Student: The target is a cation transporter from Gammaproteobacteria, with this sequence: MTEITVNGMTCTSCATHVKDALEKIPGVNAAVVSYPESRAQVMADTAVSHNQLLAAIAALGYQGSIRVGEFKDEPKIRDALECAGVHIALIGSGG

The starting minibinder is: SNMAEQEPMVRKVLKKLFAKEVPPKKIDEFTDLTLARVEKVLDKNPNKKFSDEEILMMAYMISQEVLEENN

Modelled complex:
Amino acid sequence: MTEITVNGMTCTSCATHVKDALEKIPGVNAAVVSYPESRAQVMADTAVSHNQLLAAIAALGYQGSIRVGEFKDEPKIRDALECAGVHIALIGSGG
Amino acid sequence: SNMAEQEPMVRKVLKKLFAKEVPPKKIDEFTDLTLARVEKVLDKNPNKKFSDEEILMMAYMISQEVLEENN
């Protein structure tokens, strides 16, 4: 999972356009884009480069930057996994 | 589908997640919405086998999308 900061979005319809553009890239499995958080989260095959993701965002007139760092285990999902008896650590790739 | 064996695990996790986010009467609805979207992703990628970690990460991402749209 790759996290991208997306600057320049002005409404929720902008986020939908970014999501659609990312999901058209061959090898992108899913994208979730949040306008309030200025963020895209992308699950894609390893063959999809960060430059492909950033180019799609730039083509819409927005500015994307790859968020470097690990996906941190958020308390919500960690607690849910534990309560469900699922012993799998979710580790996002941070660039 | 790829998720038929994994669905009970993912459903349990999603129900626990939504129990902290939505009223009890909405838990099943939001869980079902999330699983349906995960299934659509799998249907678009029929030749790809997703690991338990990948399925759970996808389900988590989509659960947050569902919450943002409906909460």

Tutor: Every structure and binding outcome here is a computer prediction rather than a measurement.

Student: I need a binder at least as good as the starting design. Does the E65->I candidate clear that bar?

Tutor: No, it is predicted to fall far short. E65, on the binder's third helix, forms a salt bridge with target K19 and rests against target V32. Isoleucine cannot pair with lysine, which may explain the loss, but the candidate has no reliable bound pose in which to check.

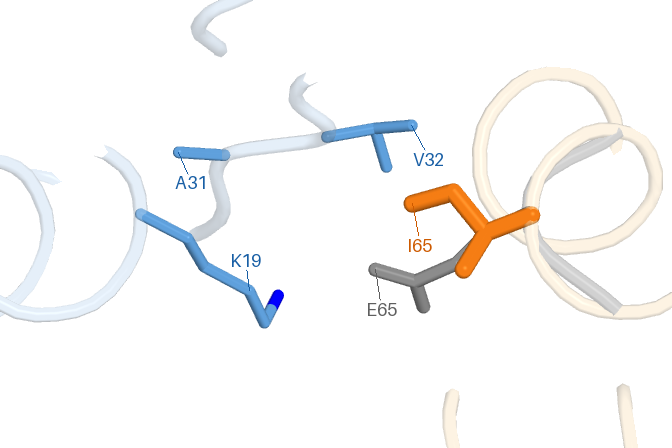
E65->I laid onto the earlier design's pose, with the old side chain gray, the new one orange, and target K19, A31 and V32 blue. Throughout, dashed lines are the polar contacts of just the one model drawn; some don't hold up in repeat predictions, and the text doesn't count them.

Student: What is the expected affinity change for D52->E + Y60->R?

Tutor: A large predicted decrease. On helix 3, Y60 hydrogen-bonds to target E74 and lies against target I77. Arginine keeps the I77 contact but loses the bond and brings positive charge near target K76. Binder position 52 gives up only a glancing touch on target I88. Arginine seems the likelier cause, though the mutations are not separated.

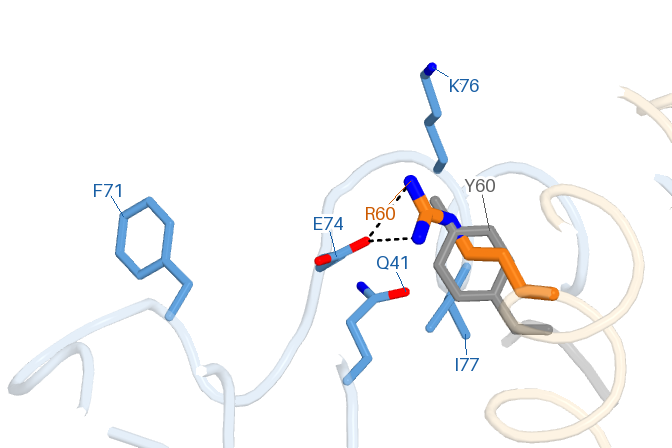
Y60->R beside target F71, E74, K76 and I77.

Student: Characterise the binding outcome of V13->S + M57->Q.

Tutor: Impaired binding is predicted. V13, on helix 1, meets target A80, L81 and V86, while serine reaches only A80. M57, on helix 3, nestles among target M1, M43, F71 and L90, while glutamine merely grazes target I77. Both mutations put polar groups against greasy surfaces, so either could be costly.

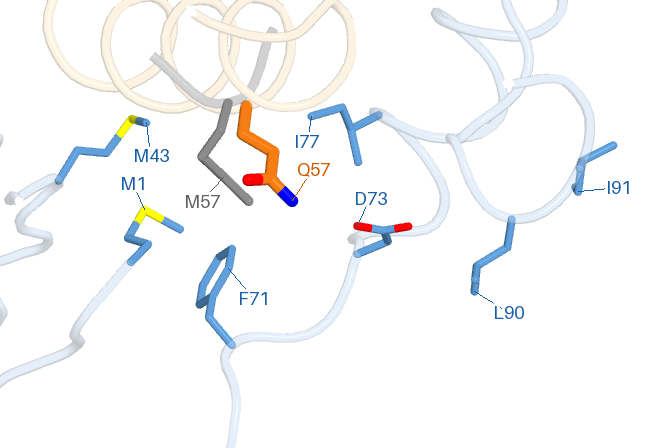
M57->Q with target M1, M43, F71, I77 and L90.

Student: If the running best acquires E21->Q + M57->E, which direction would binding move?

Tutor: Sharply downward, by the prediction. Glutamine at binder position 21 loses helix 1's salt bridge to target K76. E57 touches target M1 and hydrogen-bonds to its backbone, but abandons methionine's other partners. Placing a charge in that hydrophobic pocket is probably expensive, although its share of the loss is unknown.

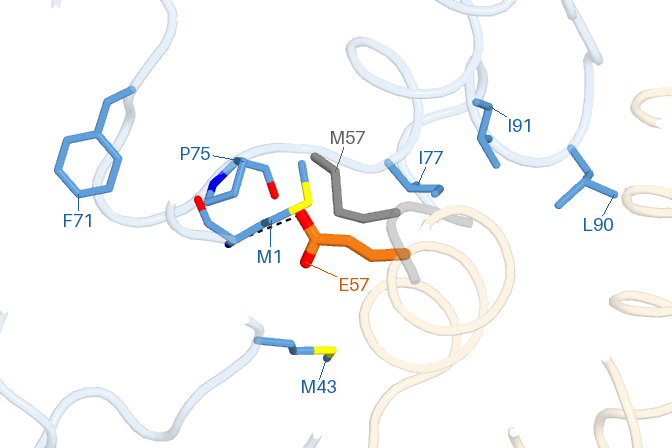
M57->E with target M1, M43, F71 and L90.

Student: If the L17->K + E54->K candidate were made, would it lose grip on the target?

Tutor: Yes, its modelled grip loosens greatly. Binder L17 sits against target K76 and A80, and binder E54 against target M43; the lysines hardly reach these partners. The salt bridges from binder K20 and E21 to target D79 and K76 also disappear. Added positive charge near K76 may unsettle helix 1, but either mutation could contribute.

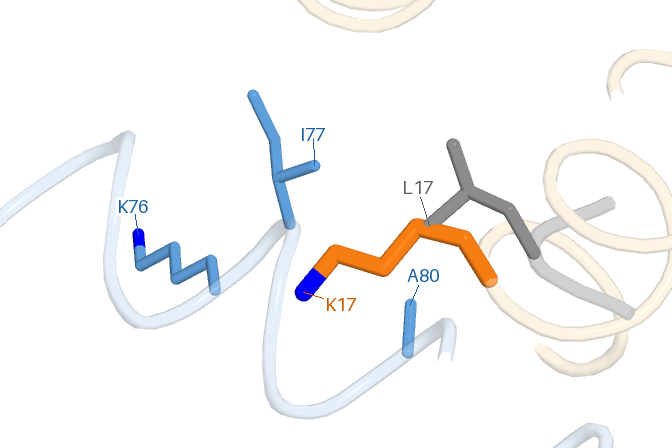
L17->K beside target K76, I77 and A80.

Student: Does K48->R at least match the running best?

Tutor: No, its predicted binding falls short. K48, in the loop before helix 3, forms a salt bridge with target D45 and a hydrogen bond with target N29. Arginine retains only the bridge. Elsewhere, binder K12 gains contact with target A84, and binder Y60 loses its packing against target E74. The charge is conserved, so perhaps arginine's broader tip fits less well.

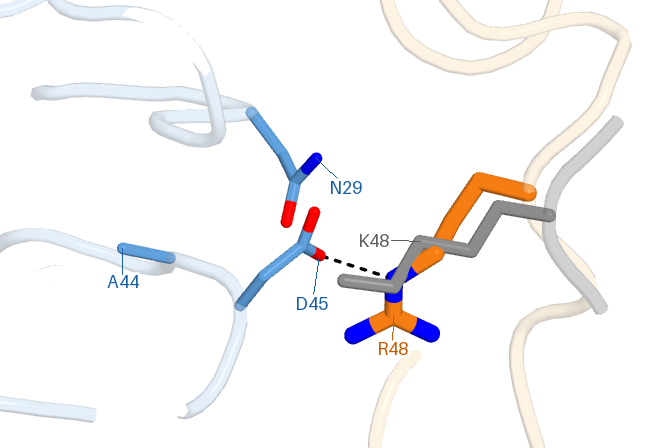
K48->R near target N29, A44 and D45.

Student: What affinity change should I expect from K16->E?

Tutor: A computed decrease. Both side chains lie against target A80, C83 and A84, so local packing doesn't explain it. Binder L56 loses target L81, while binder F50 and M61 gain contacts. One possibility is that a negative charge on helix 1 is unwelcome beside the target helix carrying D79.

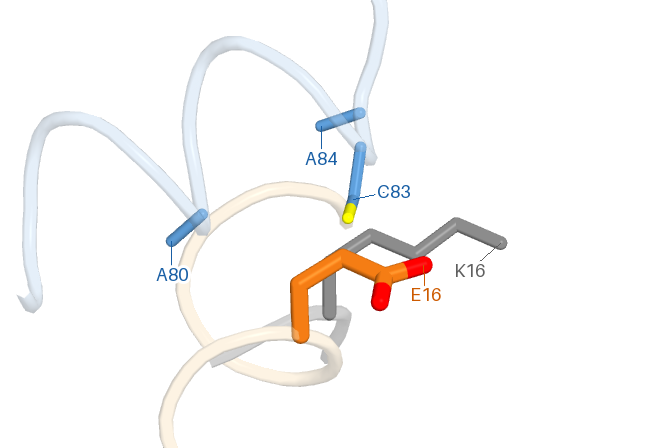
K16->E beside target A80, C83 and A84.

Student: How would you characterise binding with K16->A + M61->L?

Tutor: It is predicted to improve, and this candidate becomes the running best. Alanine keeps target A80 and C83 but not A84. Leucine, on helix 3, covers the same target V32, Q41 and M43 as methionine. Among other shifts, binder Y60 gains a hydrogen bond to target D73, and binder M57 reaches target I77. Alanine favors helices and leucine is less flexible than methionine, so either might help.

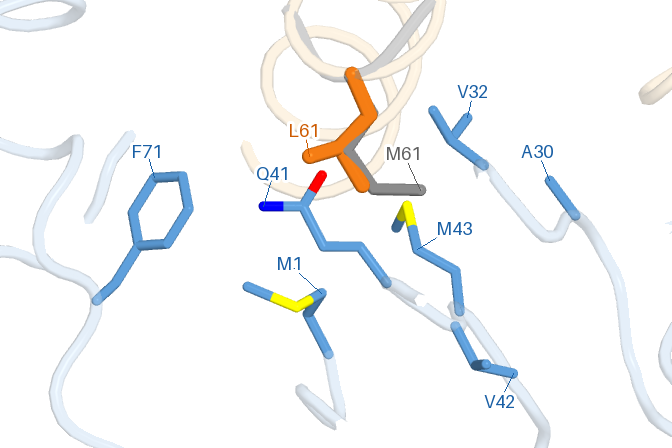
M61->L with target V32, Q41 and M43.

Student: Suppose this running best acquires V13->I + M57->Q. Which way would binding move?

Tutor: Far downward, the prediction suggests. Binder V13 currently touches target L81 and V86, and binder M57 touches target M1, M43, F71 and I77. No dependable pose emerges for the candidate. Glutamine at 57 accompanies a loss for the second time, which hints that the pocket prefers a nonpolar residue, though isoleucine's extra bulk could also matter.

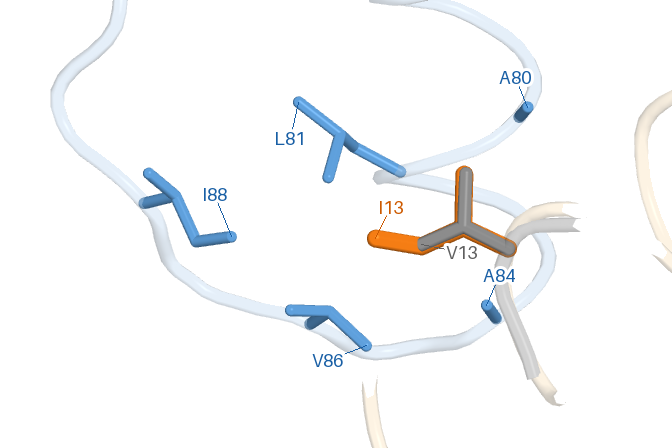
V13->I near target A80, L81, A84 and V86.

Student: Would N45->H + L61->M loosen the binder's grip?

Tutor: No, the expected grip stays about the same, and the running best is kept. In the binder's loop, histidine replaces a hydrogen bond to target N29 with simple packing. Methionine at 61 retains leucine's partners. This hints that K16->A drives the earlier gain, unless histidine is offsetting a cost of restoring methionine.

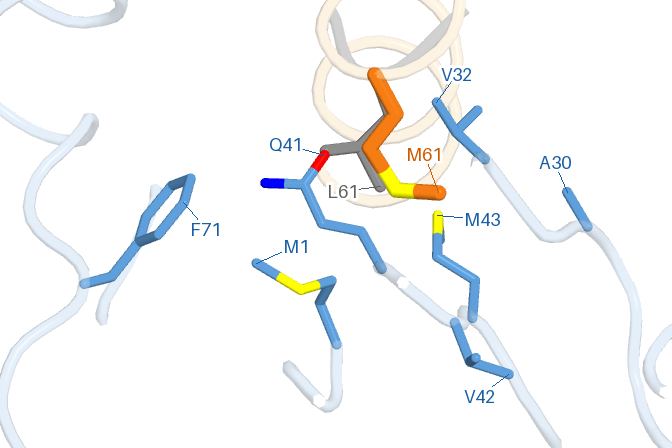
L61->M with target V32, Q41 and M43.

Student: I want something no weaker than the running best. Does E53->I + E54->L qualify?

Tutor: No, it is predicted to be much weaker. These glutamates, early in helix 3, touch target I91 and M43 respectively. Hydrophobic replacements might seem suited to such partners, yet the candidate cannot be placed on the target with confidence. The contacts offer no explanation, though glutamates often stabilise the start of a helix.

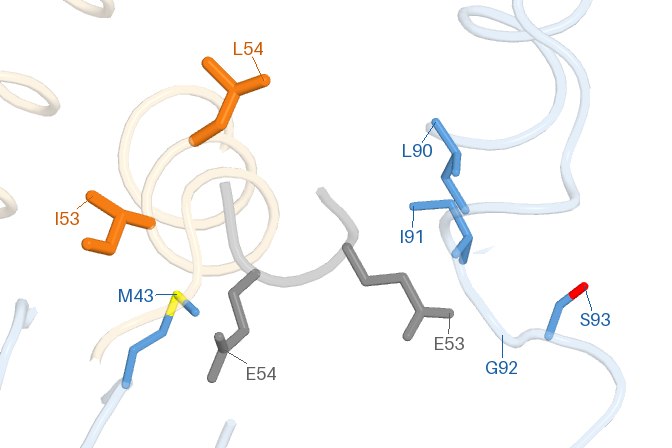
E53->I + E54->L laid onto the earlier design's pose, near target M43, L90 and I91.

Student: What is the expected change in affinity with V13->A + E68->A?

Tutor: A steep predicted drop. Binder V13 contacts target L81 and V86, while E68, late in helix 3, hydrogen-bonds to target S34 and leans on target P36. The new pose is too uncertain to read. Alanine offers less packing surface and no side-chain hydrogen bond, so two separate anchors may weaken together.

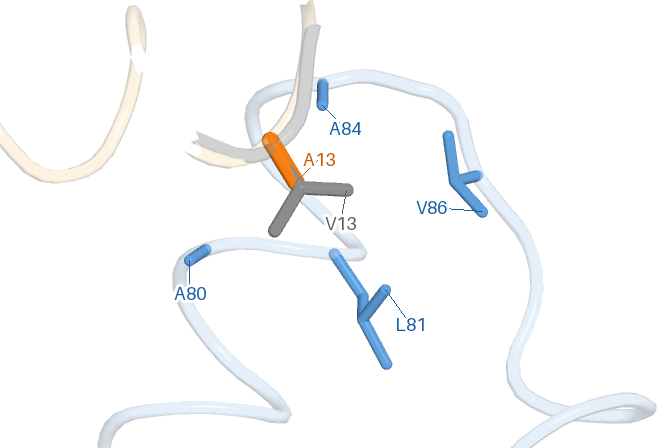
V13->A laid onto the earlier design's pose, near target A80, L81, A84 and V86.

Student: Describe the binding outcome of M57->Y.

Tutor: Severely impaired binding, as modelled. Tyrosine keeps target M1, M43 and F71, loses I77, and hydrogen-bonds to the backbone of target T2 and V42. Contacts also rearrange elsewhere, with binder Y60 losing target F71 and binder E53 losing target I91. The rigid ring may disturb a fit that flexible methionine allows, outweighing the added bonds.

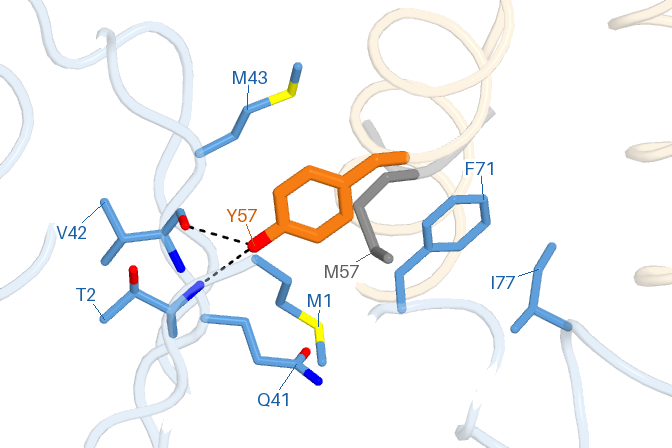
M57->Y among target M1, T2, V42, M43, F71 and I77.

Student: Imagine adding S63->H to the running best. Where would binding go?

Tutor: Upward, by the prediction, making this the new running best. Neither residue at this helix 3 position makes lasting contact with the target. The binder's neighbouring Q64 gains a hydrogen bond to target D73, while binder L17, E21 and Y60 all lose contact with target K76. The benefit appears indirect, and the contacts don't settle its cause.

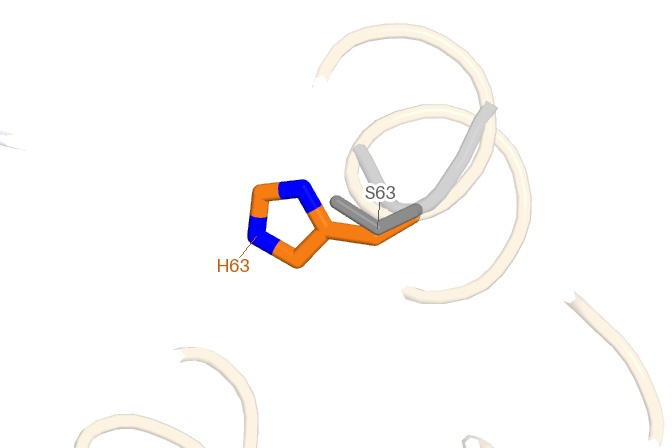
S63->H, with no target residue close enough to be drawn.

Student: If E53->Q were made, would the binder lose grip?

Tutor: Yes, its grip is expected to loosen. Binder E53 now rests against target I88, and glutamine does the same, so the contacts don't account for the result. The two are similar in shape, which suggests that the negative charge matters, perhaps through helix stability or longer-range attraction.

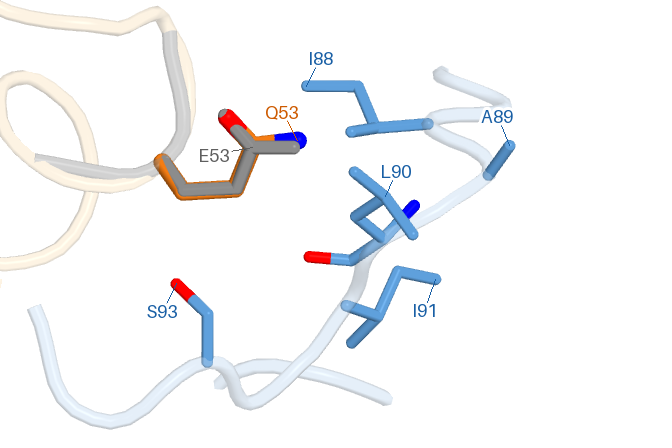
E53->Q near target I88, A89, L90 and I91.

Student: Is the K44->P candidate at least as good as the running best?

Tutor: No, its computed binding is far poorer. K44, at the end of helix 2, only brushes target E23, and proline has no consistent partner. Yet the pose shifts: binder V41 leaves target A30, binder K48 loses its salt bridge to target D45, and binder E53 approaches the like-charged target E70. Proline probably distorts the helix end and the following loop.

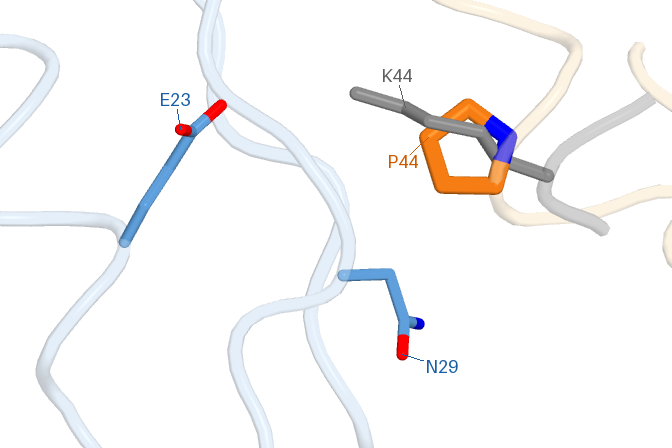
K44->P with target E23 and N29.

Student: Which design is best overall?

Tutor: The one carrying K16->A + M61->L + S63->H, predicted to bind far better than the start, with a confidently modelled interface: SNMAEQEPMVRKVLKALFAKEVPPKKIDEFTDLTLARVEKVLDKNPNKKFSDEEILMMAYLIHQEVLEENN

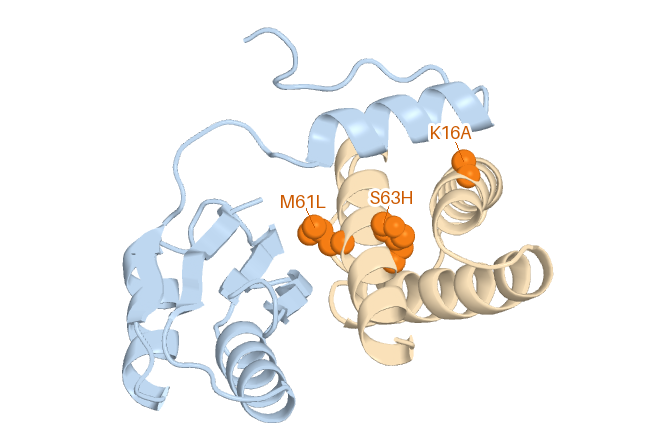
The whole final complex, with the target pale blue, the binder pale orange, and side chains that differ from the start as orange spheres.

Student: What does this target want from a binder?

Tutor: The predictions favor a nonpolar centre on helix 3: flexible methionine at 57 against target M1, M43, F71 and I77, and leucine or methionine at 61 over target V32, Q41 and M43. Binder Y60 adds aromatic packing and, with Q64, hydrogen bonds to target D73. On helix 1, they favor V13, A16 and L17 facing target V86 and A80, although that evidence comes mostly from paired mutations.

Around this centre, they favor binder E65 pairing with target K19, binder K48 with target D45, glutamate at 53 and histidine at 63. Binder E68 bonding to target S34 also looks worth keeping, whereas the salt bridge to target K76 appears dispensable. They argue against polar, charged or bulky aromatic residues at binder position 57, glutamate at 16, new positive charges near target K76, hydrophobic replacement of the helix 3 glutamates, and proline at the end of helix 2.